# Antibody Fv contacts with a Bacillales four-helix bundle

The target was a four-helix bundle protein from Bacillales, possibly a single domain of it. The site covered two helical stretches and the short loop joining them.

Target sequence: MNFKHGISQYRINHARDYAKYILESVAKVELLFHLSQEGHIDEVKADNGIKSITKEIERSTKELLGYLELRDDMR

Starting antibody Fv: VH: EVKLVESGGGLVQPGGSLSLSCAASGFTSSISETTWVRQPPGKALEWLALIFIVNDDGTTEYSASVKGRFTISRDNSQSILYLQMNALRAEDSATYYCTRLEITPTPKEYWGQGTTLTVSS VL: DIQMTQSPASLSVSVGETVTITCRATKNINNYLAWYQQKQGRSPQLLVYAASNLADGVPSRFSGSGSGTQFSLRINSLQSEDFGNYYCQHGYSGPYTFGGGTKLEIK

The predicted pose of the binder on its target:
């Protein structure tokens, strides 16, 4: 199979690792939400933690897309 | 086997400095809350400070009695938290505990055995 | 800052009796209230979180109640191992202050 744009199993594997990290991060958001509702941590603390994780998800999404970016060979 | 162990207590002169350690082992969560609590001999528990860690980010809070004098820091590589204590006073003499809330679906709170600080001339 | 007023400061009671310890907050803290037991020479142990939930391994003779500004810890059929100190602590917002403690002694 001839891929001129640089996609490879190496890049796919890295993208998959970031997808797993994003899924784990969403699970952490859910955990903070539930623990706050159960009275284990206060709402401000949970909100700040969720905001921090959301920034991690954004960064990880950019990395994931970077590894899956198909580059046209115009040259 | 989860462990939480304080160390570094001792005898210090007024105005001196000392650093306490809280060594955590057997914990696997990337989200946790570690709190420093002290208890002068025969007296009540006093909340001092905490760090709330989410992955690589940590936010701290301090009681008014120690703010500006005490600082939480950490060794990211070894799961050790430090309480740097400066400008020590006689009223800082106490047993110091670290406690940790493990943020998991079944959260659990752990306490160390304490380390004793005596501030005396 | 939210202050916690705990009463009584001490109790002298016999095994088998029922005791109630109270804690009052200077502000509404919803149900963000914990109770701790501390036996002499030992670290505190969590008994109750979120005002009324027993921590794992805590005997059912302990119960917590209350919300808002007034909270209680009740110990039914007191056992010899229950003697020691009891503290409330709020978890509503920093600083997370403790109550002044209640010393529970055998009569």
């Amino acid at each position: 199979m001839n891929f001129k744009h640089g996609i490879s199993q190496y890049r796919i594997n890295h993208a998959r690792d970031y997808a797993k990290y994003i899924l784990e991060s969403v699970a952490k958001v859910e955990l903070l939400f539930h623990l706050s509702q159960e009275g284990h941590i206060d709402e401000v603390k949970a909100d700040n933690g969720i905001k921090s994780i959301t920034k991690e998800i954004e960064r990880s999404t950019k990395e994931l897309l970077g590894y899956l970016e198909l580059r046209d060979d115009m040259r | 086997e989860v462990k939480l162990v304080e160390s570094g207590g001792g005898l210090v002169q007024p105005g001196g400095s000392l650093s306490l350690s809280c060594a955590a082992s057997g914990f696997t969560s990337s989200i946790s809350e570690t709190t420093w609590v002290r208890q002068p001999p025969g007296k009540a528990l006093e909340w001092l400070a905490l760090i709330f860690i989410v992955n690589d980010d940590g936010t701290t809070e301090y009681s008014a009695s120690v703010k500006g004098r005490f600082t939480i820091s950490r060794d990211n590589s070894q799961s050790i938290l430090y309480l740097q204590m400066n400008a020590l006073r006689a009223e800082d003499s106490a047993t110091y505990y670290c406690t940790r809330l493990e943020i998991t679906p079944t959260p659990k709170e752990y306490w160390g055995q304490g380390t004793t600080l005596t501030v005396s001339s | 800052d939210i202050q916690m007023t705990q009463s009584p400061a001490s109790l002298s009671v016999s095994v088998g009796e029922t005791v109630t310890i109270t804690c009052r907050a200077t502000k509404n803290i919803n149900n963000y209230l914990a109770w701790y037991q501390q036996k002499q020479g030992r670290s505190p142990q969590l008994l109750v979180y979120a005002a009324s939930n027993l921590a794992d391994g805590v005997p059912s003779r302990f119960s917590g109640s209350g919300s808002g500004t007034q909270f209680s810890l009740r110990i039914n059929s007191l056992q010899s191992e229950d003697f020691g100190n009891y503290y409330c602590q709020h978890g509503y917002s920093g600083p997370y202050t403790f109550g002044g403690g209640t010393k529970l002694e055998i009569k």

Residues were numbered sequentially along each chain, not by an antibody scheme. All structures and outcomes came from comparing computed models of the interface, not from measurements.

## Light-chain CDR1 and heavy-chain CDR2

The first trial, light-chain Tyr32His, replaced a ring lying against target Gly39 and Asp42. It was predicted to be harmless but no gain, and the starting Fv remained the working design. Histidine only grazed target Ile41 and Asp42, so a smaller ring apparently sufficed.

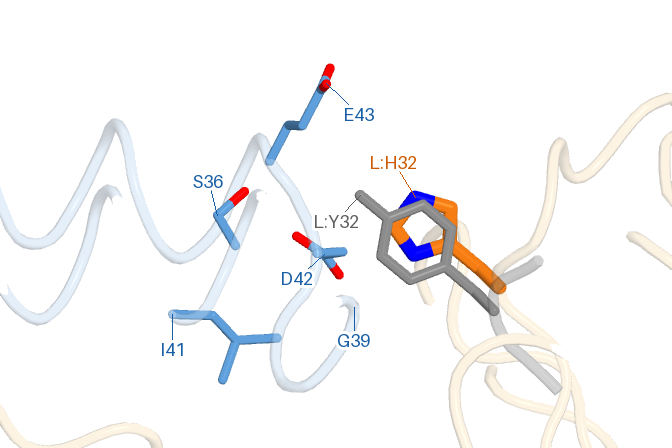
Light-chain Tyr32His near target Gly39, Ile41 and Asp42, with the old side chain gray, the new one orange and the target blue. Only one of the repeated predictions is pictured each time, with dashes for its possible hydrogen bonds; only those that persist from model to model count as bonds in the text.

Heavy-chain Asp57Leu + Pro107Asn changed a hydrogen-bond partner of target Ser52 and a proline resting on target Leu35 and His40. The pair underperformed badly in silico. No reliable pose emerged, and either the lost polar group or the lost rigid ring could have been responsible.

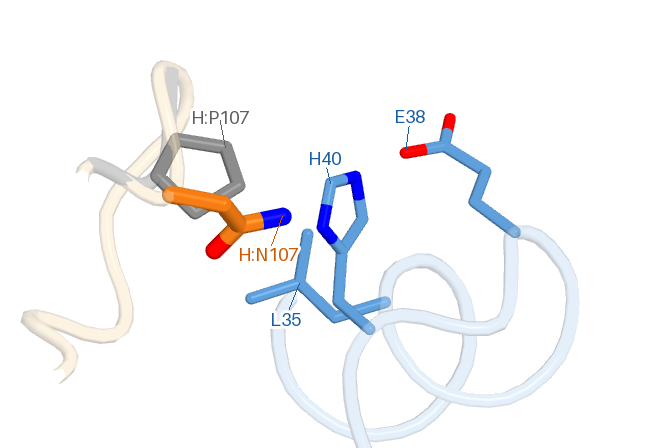
Heavy-chain Pro107Asn, overlaid on the earlier pose, near target Leu35 and His40.

Heavy-chain Val54Pro altered a residue packed against target Ile53. It was predicted to be very harmful, leaving the docking uncertain. Proline restricts the backbone and lacks an amide hydrogen, so it may have distorted CDR2.

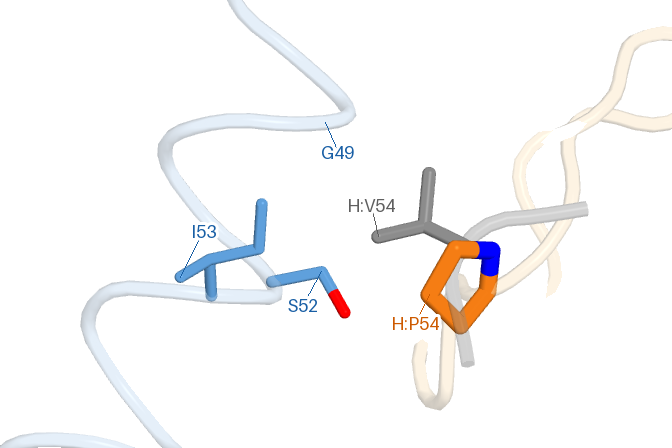
Heavy-chain Val54Pro near target Gly49, Ser52 and Ile53.

Next came heavy-chain Phe52Tyr + light-chain Asn31Arg + light-chain Asn53Lys. Phe52 had leaned on target Lys45, Asn31 had no steady partner, and Asn53 had brushed target Glu38. The combination outperformed the start in silico and became the working design.

Tyr52 hydrogen-bonded to the target's Lys45 backbone and packed on Lys45, Asn48 and Gly49. Arg31 bonded to the backbone of target Ser36, while Lys53 formed a backbone hydrogen bond and a salt bridge with target Glu38. Long, positive side chains plausibly suited the exposed carbonyls at this helix end, though no single mutation could be credited.

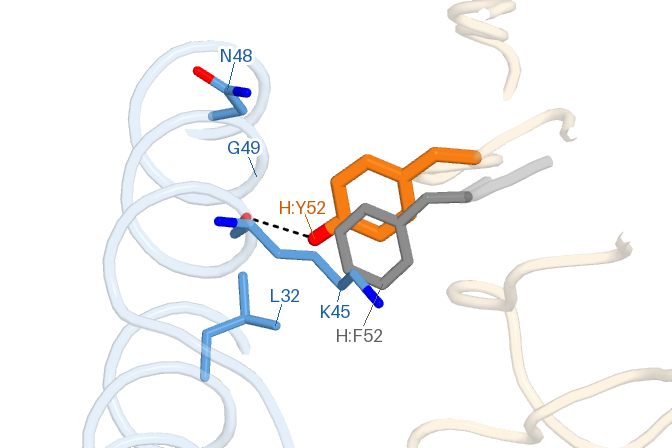
Heavy-chain Phe52Tyr near target Lys45, Asn48 and Gly49.

Heavy-chain Leu50Tyr enlarged a residue without a steady target contact. It made no appreciable difference in silico and was left out. The ring only skimmed target Lys45, probably adding little packing.

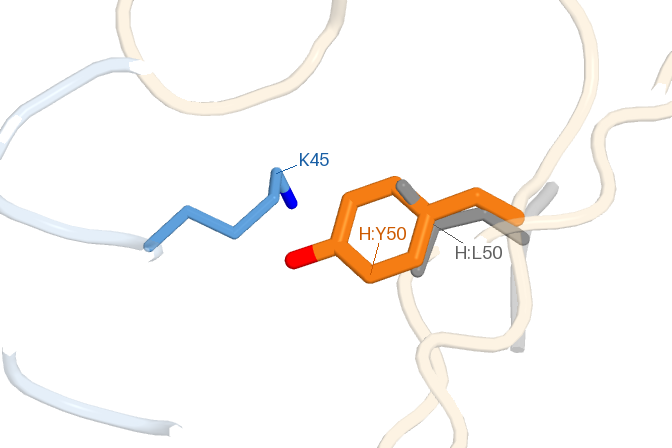
Heavy-chain Leu50Tyr beside target Lys45.

## The target loop and the helical face

Light-chain Tyr32Ser removed a ring that now packed on target Ile41, Asp42 and Glu43 and hydrogen-bonded to Glu43. This trial underperformed the working design in silico. Serine seemed too short to reach the target, and light-chain Ala50 also lost touch with target Gly39.

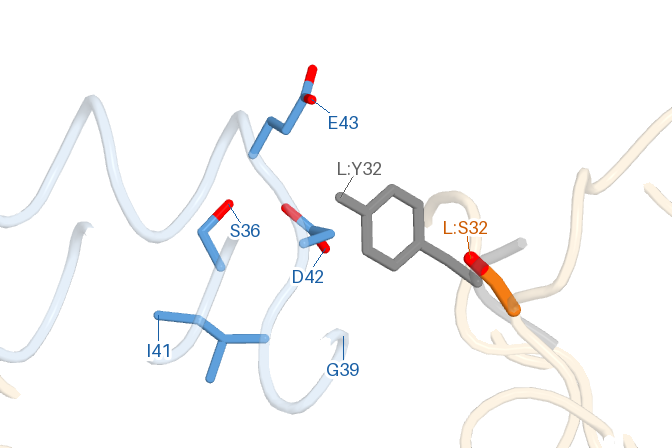
Light-chain Tyr32Ser near target Ile41, Asp42 and Glu43.

At light-chain Gly91, in faint contact with target Asp42, the mutation was Gly91Ser. It was predicted to be severely harmful. The model found no dependable pose, and the contacts did not explain why.

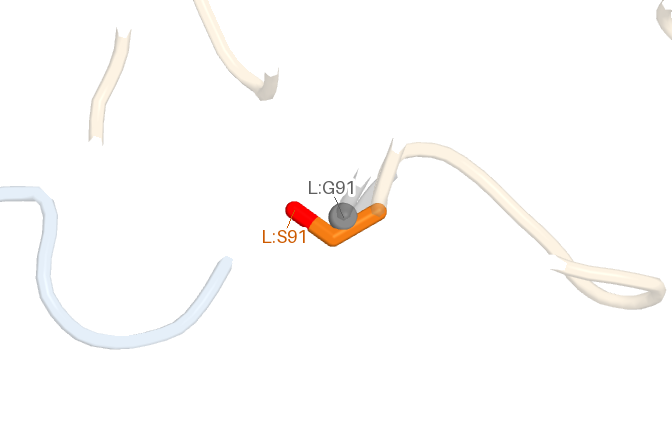
Light-chain Gly91Ser, overlaid on the earlier pose, with no target residue near enough to draw.

Heavy-chain Asn55Tyr + Asp57Glu + Ile103Glu changed Asn55, hydrogen-bonded to target Lys28 and Glu56; Asp57, bonded to target Ser52 but near the like-charged Glu56; and Ile103, resting on target Leu31. The variant heavily underperformed in silico and had no trustworthy pose. Crowding at position 55 or a charge against the target's leucines were possible, unseparated causes.

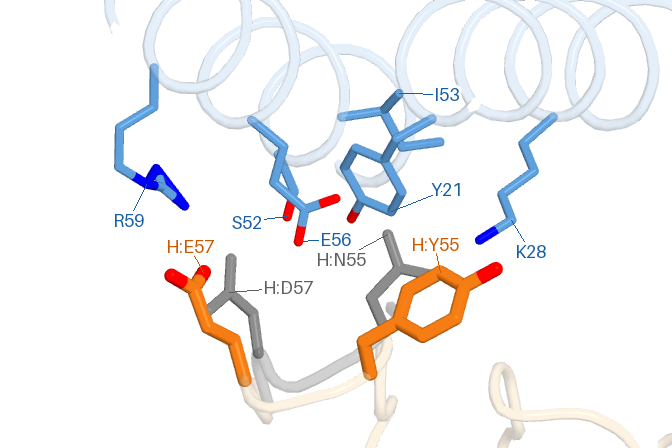
Heavy-chain Asn55Tyr + Asp57Glu, overlaid on the earlier pose, near target Lys28, Ser52 and Glu56.

Light-chain Tyr32Gly took away the whole side chain covering target Ile41, Asp42 and Glu43. It was predicted to be harmful. Like serine, glycine held no steady contact, suggesting that this position needed enough bulk to meet the loop.

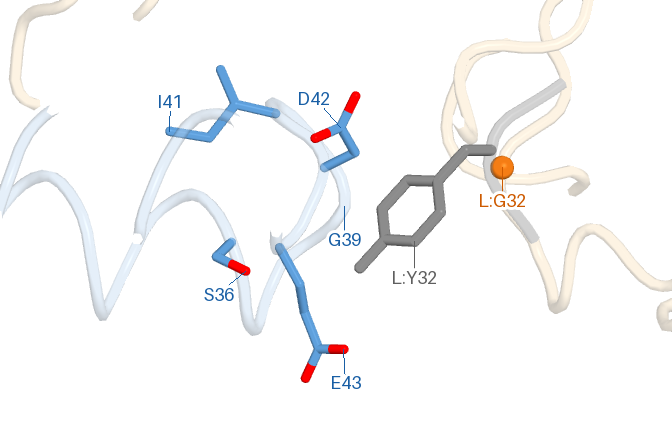
Light-chain Tyr32Gly near target Ile41, Asp42 and Glu43.

Heavy-chain Val54Gln + Asn55Pro replaced the valine against target Ser52 and Ile53 and the asparagine linking target Lys28 and Glu56. In silico, the pair underperformed by a wide margin. Its placement was unresolved; lost packing, lost hydrogen bonds or a strained CDR2 could each have contributed.

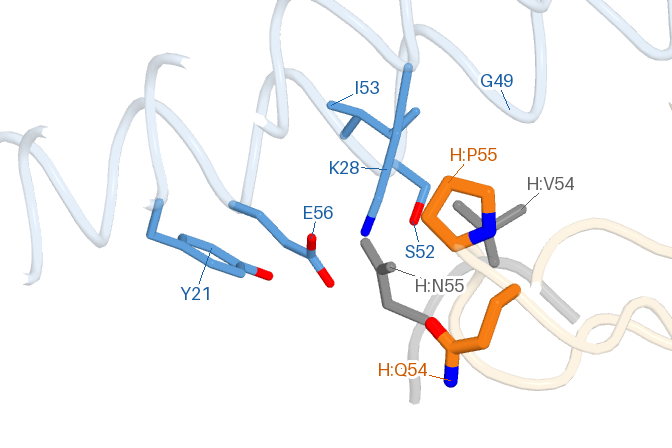
Heavy-chain Val54Gln + Asn55Pro, overlaid on the earlier pose, near target Lys28, Ile53 and Glu56.

## The leucine patch and adjoining loop

Heavy-chain Ile103Leu reshaped the side chain touching target Leu31. It was predicted to be helpful and joined the working design. Leucine packed on target Leu35 and Ile41 instead. With size and hydrophobicity essentially unchanged, branching farther from the backbone probably fitted this patch better.

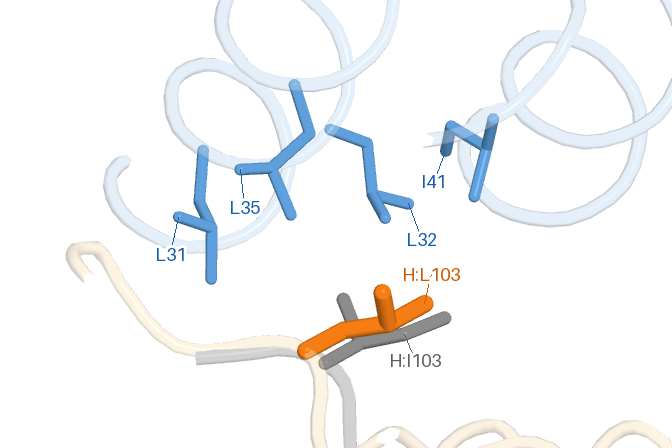
Heavy-chain Ile103Leu among target Leu31, Leu35 and Ile41.

Light-chain Tyr32Ile + Lys53Leu exchanged the ring contacting target Gly39, Ile41, Asp42 and Glu43 and the lysine paired with target Glu38. The prediction was that this was highly harmful. Ile32 retained only Asp42, Leu53 scarcely reached Glu38, and light-chain Arg31 lost its bond to target Ser36. Aliphatic groups seemed ill suited to this acidic stretch.

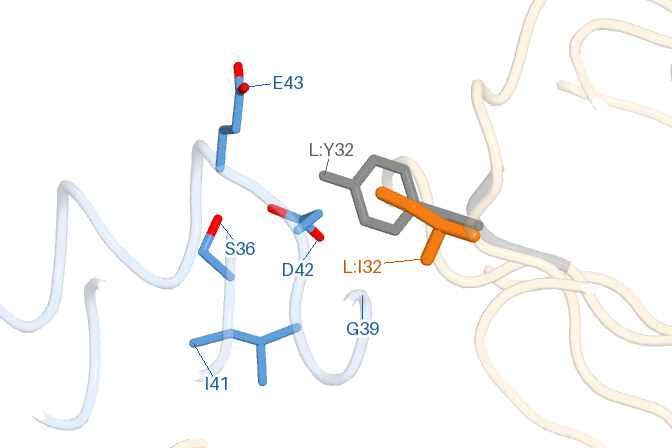
Light-chain Tyr32Ile near target Gly39, Ile41, Asp42 and Glu43.

Heavy-chain Pro105Asn + light-chain Tyr49Gly altered residues packed on target Leu31 and His40, respectively. Together they underperformed in silico. Asn105 kept only a glancing contact and Gly49 none, so reduced packing was the likely cost, though its split between the mutations was unknown.

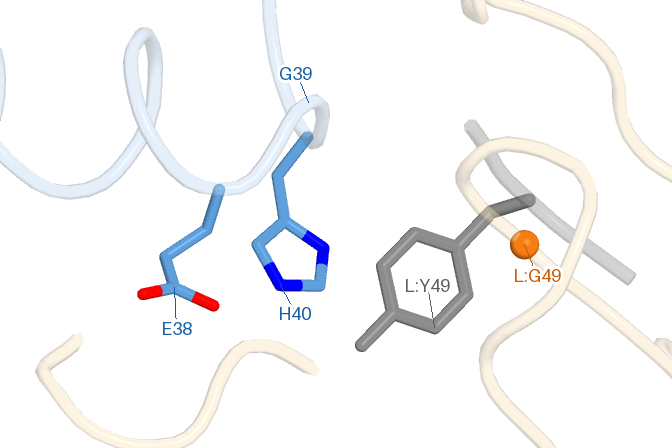
Light-chain Tyr49Gly near target Glu38, Gly39 and His40.

## Target Lys45 and the rim of the site

Heavy-chain Glu33Ile replaced an acid that packed on and salt-bridged target Lys45. It outperformed the working design in silico and was carried forward. Ile33 and heavy-chain Leu50 now packed on the lysine, while heavy-chain Glu61 supplied a salt bridge and light-chain Tyr96 a hydrogen bond. Lysine has a long hydrocarbon stem and a charged tip, and this arrangement appeared to satisfy both.

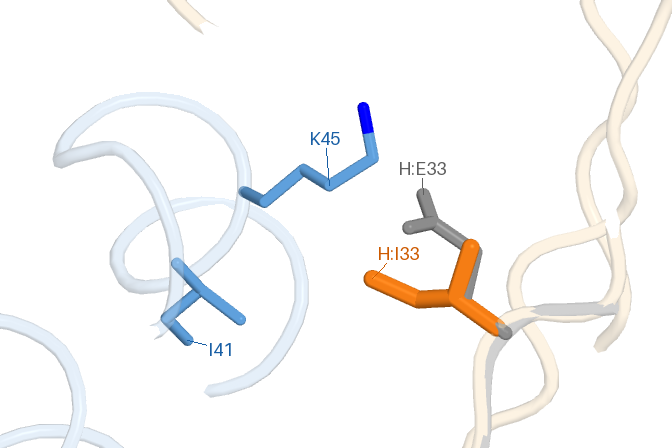
Heavy-chain Glu33Ile near target Ile41 and Lys45.

Light-chain Arg31Thr + Tyr96Arg changed hydrogen-bond partners of the target's Ser36 backbone and Lys45, respectively. The pair was predicted to be harmless, without benefit, and was not kept. Thr31 had no steady contact and Arg96 put a positive charge near Lys45. Light-chain Tyr32 regained its bond to target Glu43, perhaps compensating.

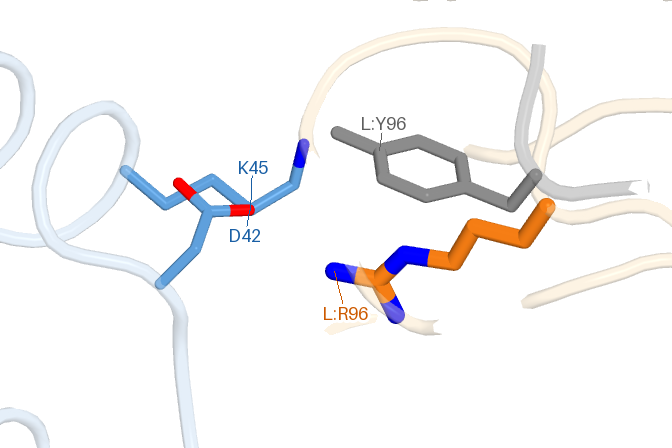
Light-chain Tyr96Arg near target Asp42 and Lys45.

Heavy-chain Ser30Asp + Tyr52Phe involved a serine hydrogen-bonded to target Lys28 and the tyrosine bonded to the target's Lys45 backbone. The result was about level in silico, so the working design stood. Asp30 salt-bridged Lys28, and Phe52 still packed on target Lys45 and Gly49. Either the hydroxyl mattered little or the salt bridge offset its loss.

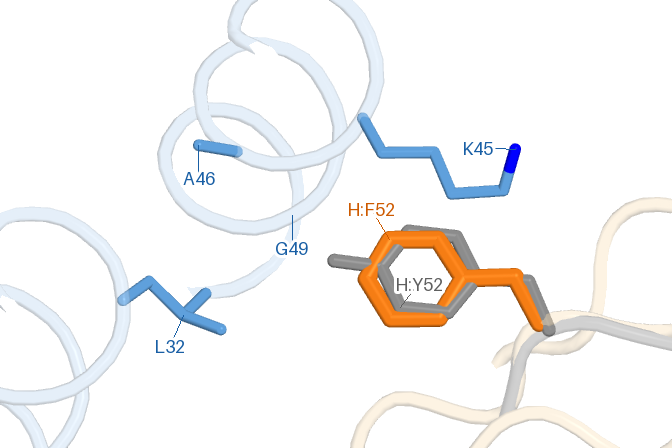
Heavy-chain Tyr52Phe near target Lys45 and Gly49.

Heavy-chain Pro105Ala + light-chain Gly91Tyr changed the proline on target Leu31 and the glycine grazing target Asp42. The combination was predicted to be helpful and was adopted. Ala105 only brushed Leu31, while Tyr91 hydrogen-bonded to the target's Gly39 backbone. Tyrosine may have spanned a gap that serine could not, but neither mutation was tested alone.

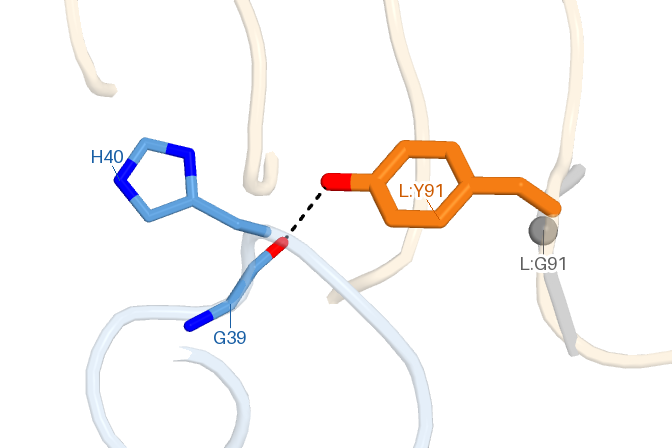
Light-chain Gly91Tyr near target Gly39 and His40.

Heavy-chain Asp57Thr replaced the acid bonded to target Ser52 and close to target Glu56. It was predicted to be harmless but no improvement, and Asp57 stayed. Threonine hardly touched Ser52, so relief from charge repulsion may have balanced the lost bond.

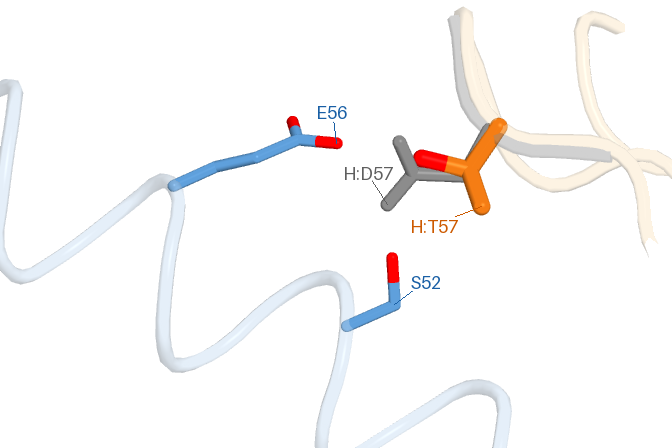
Heavy-chain Asp57Thr near target Ser52 and Glu56.

## The whole interface

The best design carried heavy-chain Glu33Ile + Phe52Tyr + Ile103Leu + Pro105Ala and light-chain Asn31Arg + Asn53Lys + Gly91Tyr. It far outperformed the start in silico, with a confidently modelled interface.

Best design: VH: EVKLVESGGGLVQPGGSLSLSCAASGFTSSISITTWVRQPPGKALEWLALIYIVNDDGTTEYSASVKGRFTISRDNSQSILYLQMNALRAEDSATYYCTRLELTATPKEYWGQGTTLTVSS VL: DIQMTQSPASLSVSVGETVTITCRATKNINRYLAWYQQKQGRSPQLLVYAASKLADGVPSRFSGSGSGTQFSLRINSLQSEDFGNYYCQHYYSGPYTFGGGTKLEIK

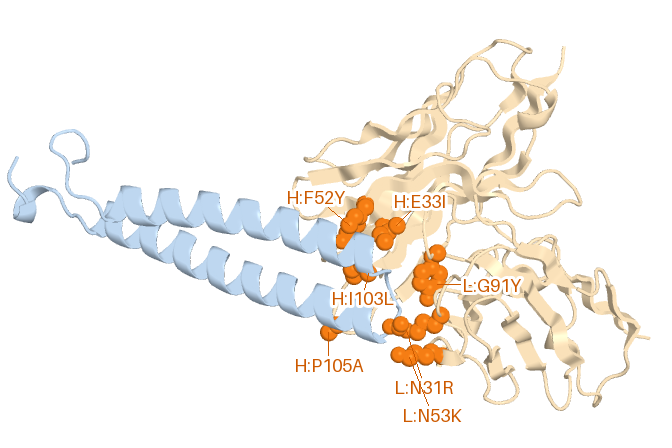
The final complex, with the target pale blue, the Fv pale orange and side chains differing from the start as orange spheres.

On the helices, the predictions favored heavy-chain Leu103 against target Leu35 and Ile41, and hydrophobic or aromatic heavy-chain residues 33, 50 and 52 around target Lys45, with heavy-chain Glu61 meeting its charge. Every variant altering heavy-chain Val54 or Asn55, which faced target Ile53, Lys28 and Glu56, fared much worse, although Asn55 was never changed alone.

Around the target loop, they favored a ring at light-chain 32 and, as parts of combined mutations, light-chain Lys53 against target Glu38 and Tyr91 reaching the target's Gly39 backbone. Light-chain Tyr49 and heavy-chain Pro107 covered target His40, and variants replacing either fell behind. The predictions argued against serine or glycine at light-chain 32, serine at light-chain 91, proline at heavy-chain 54 and, less directly, charge against the target's leucine patch.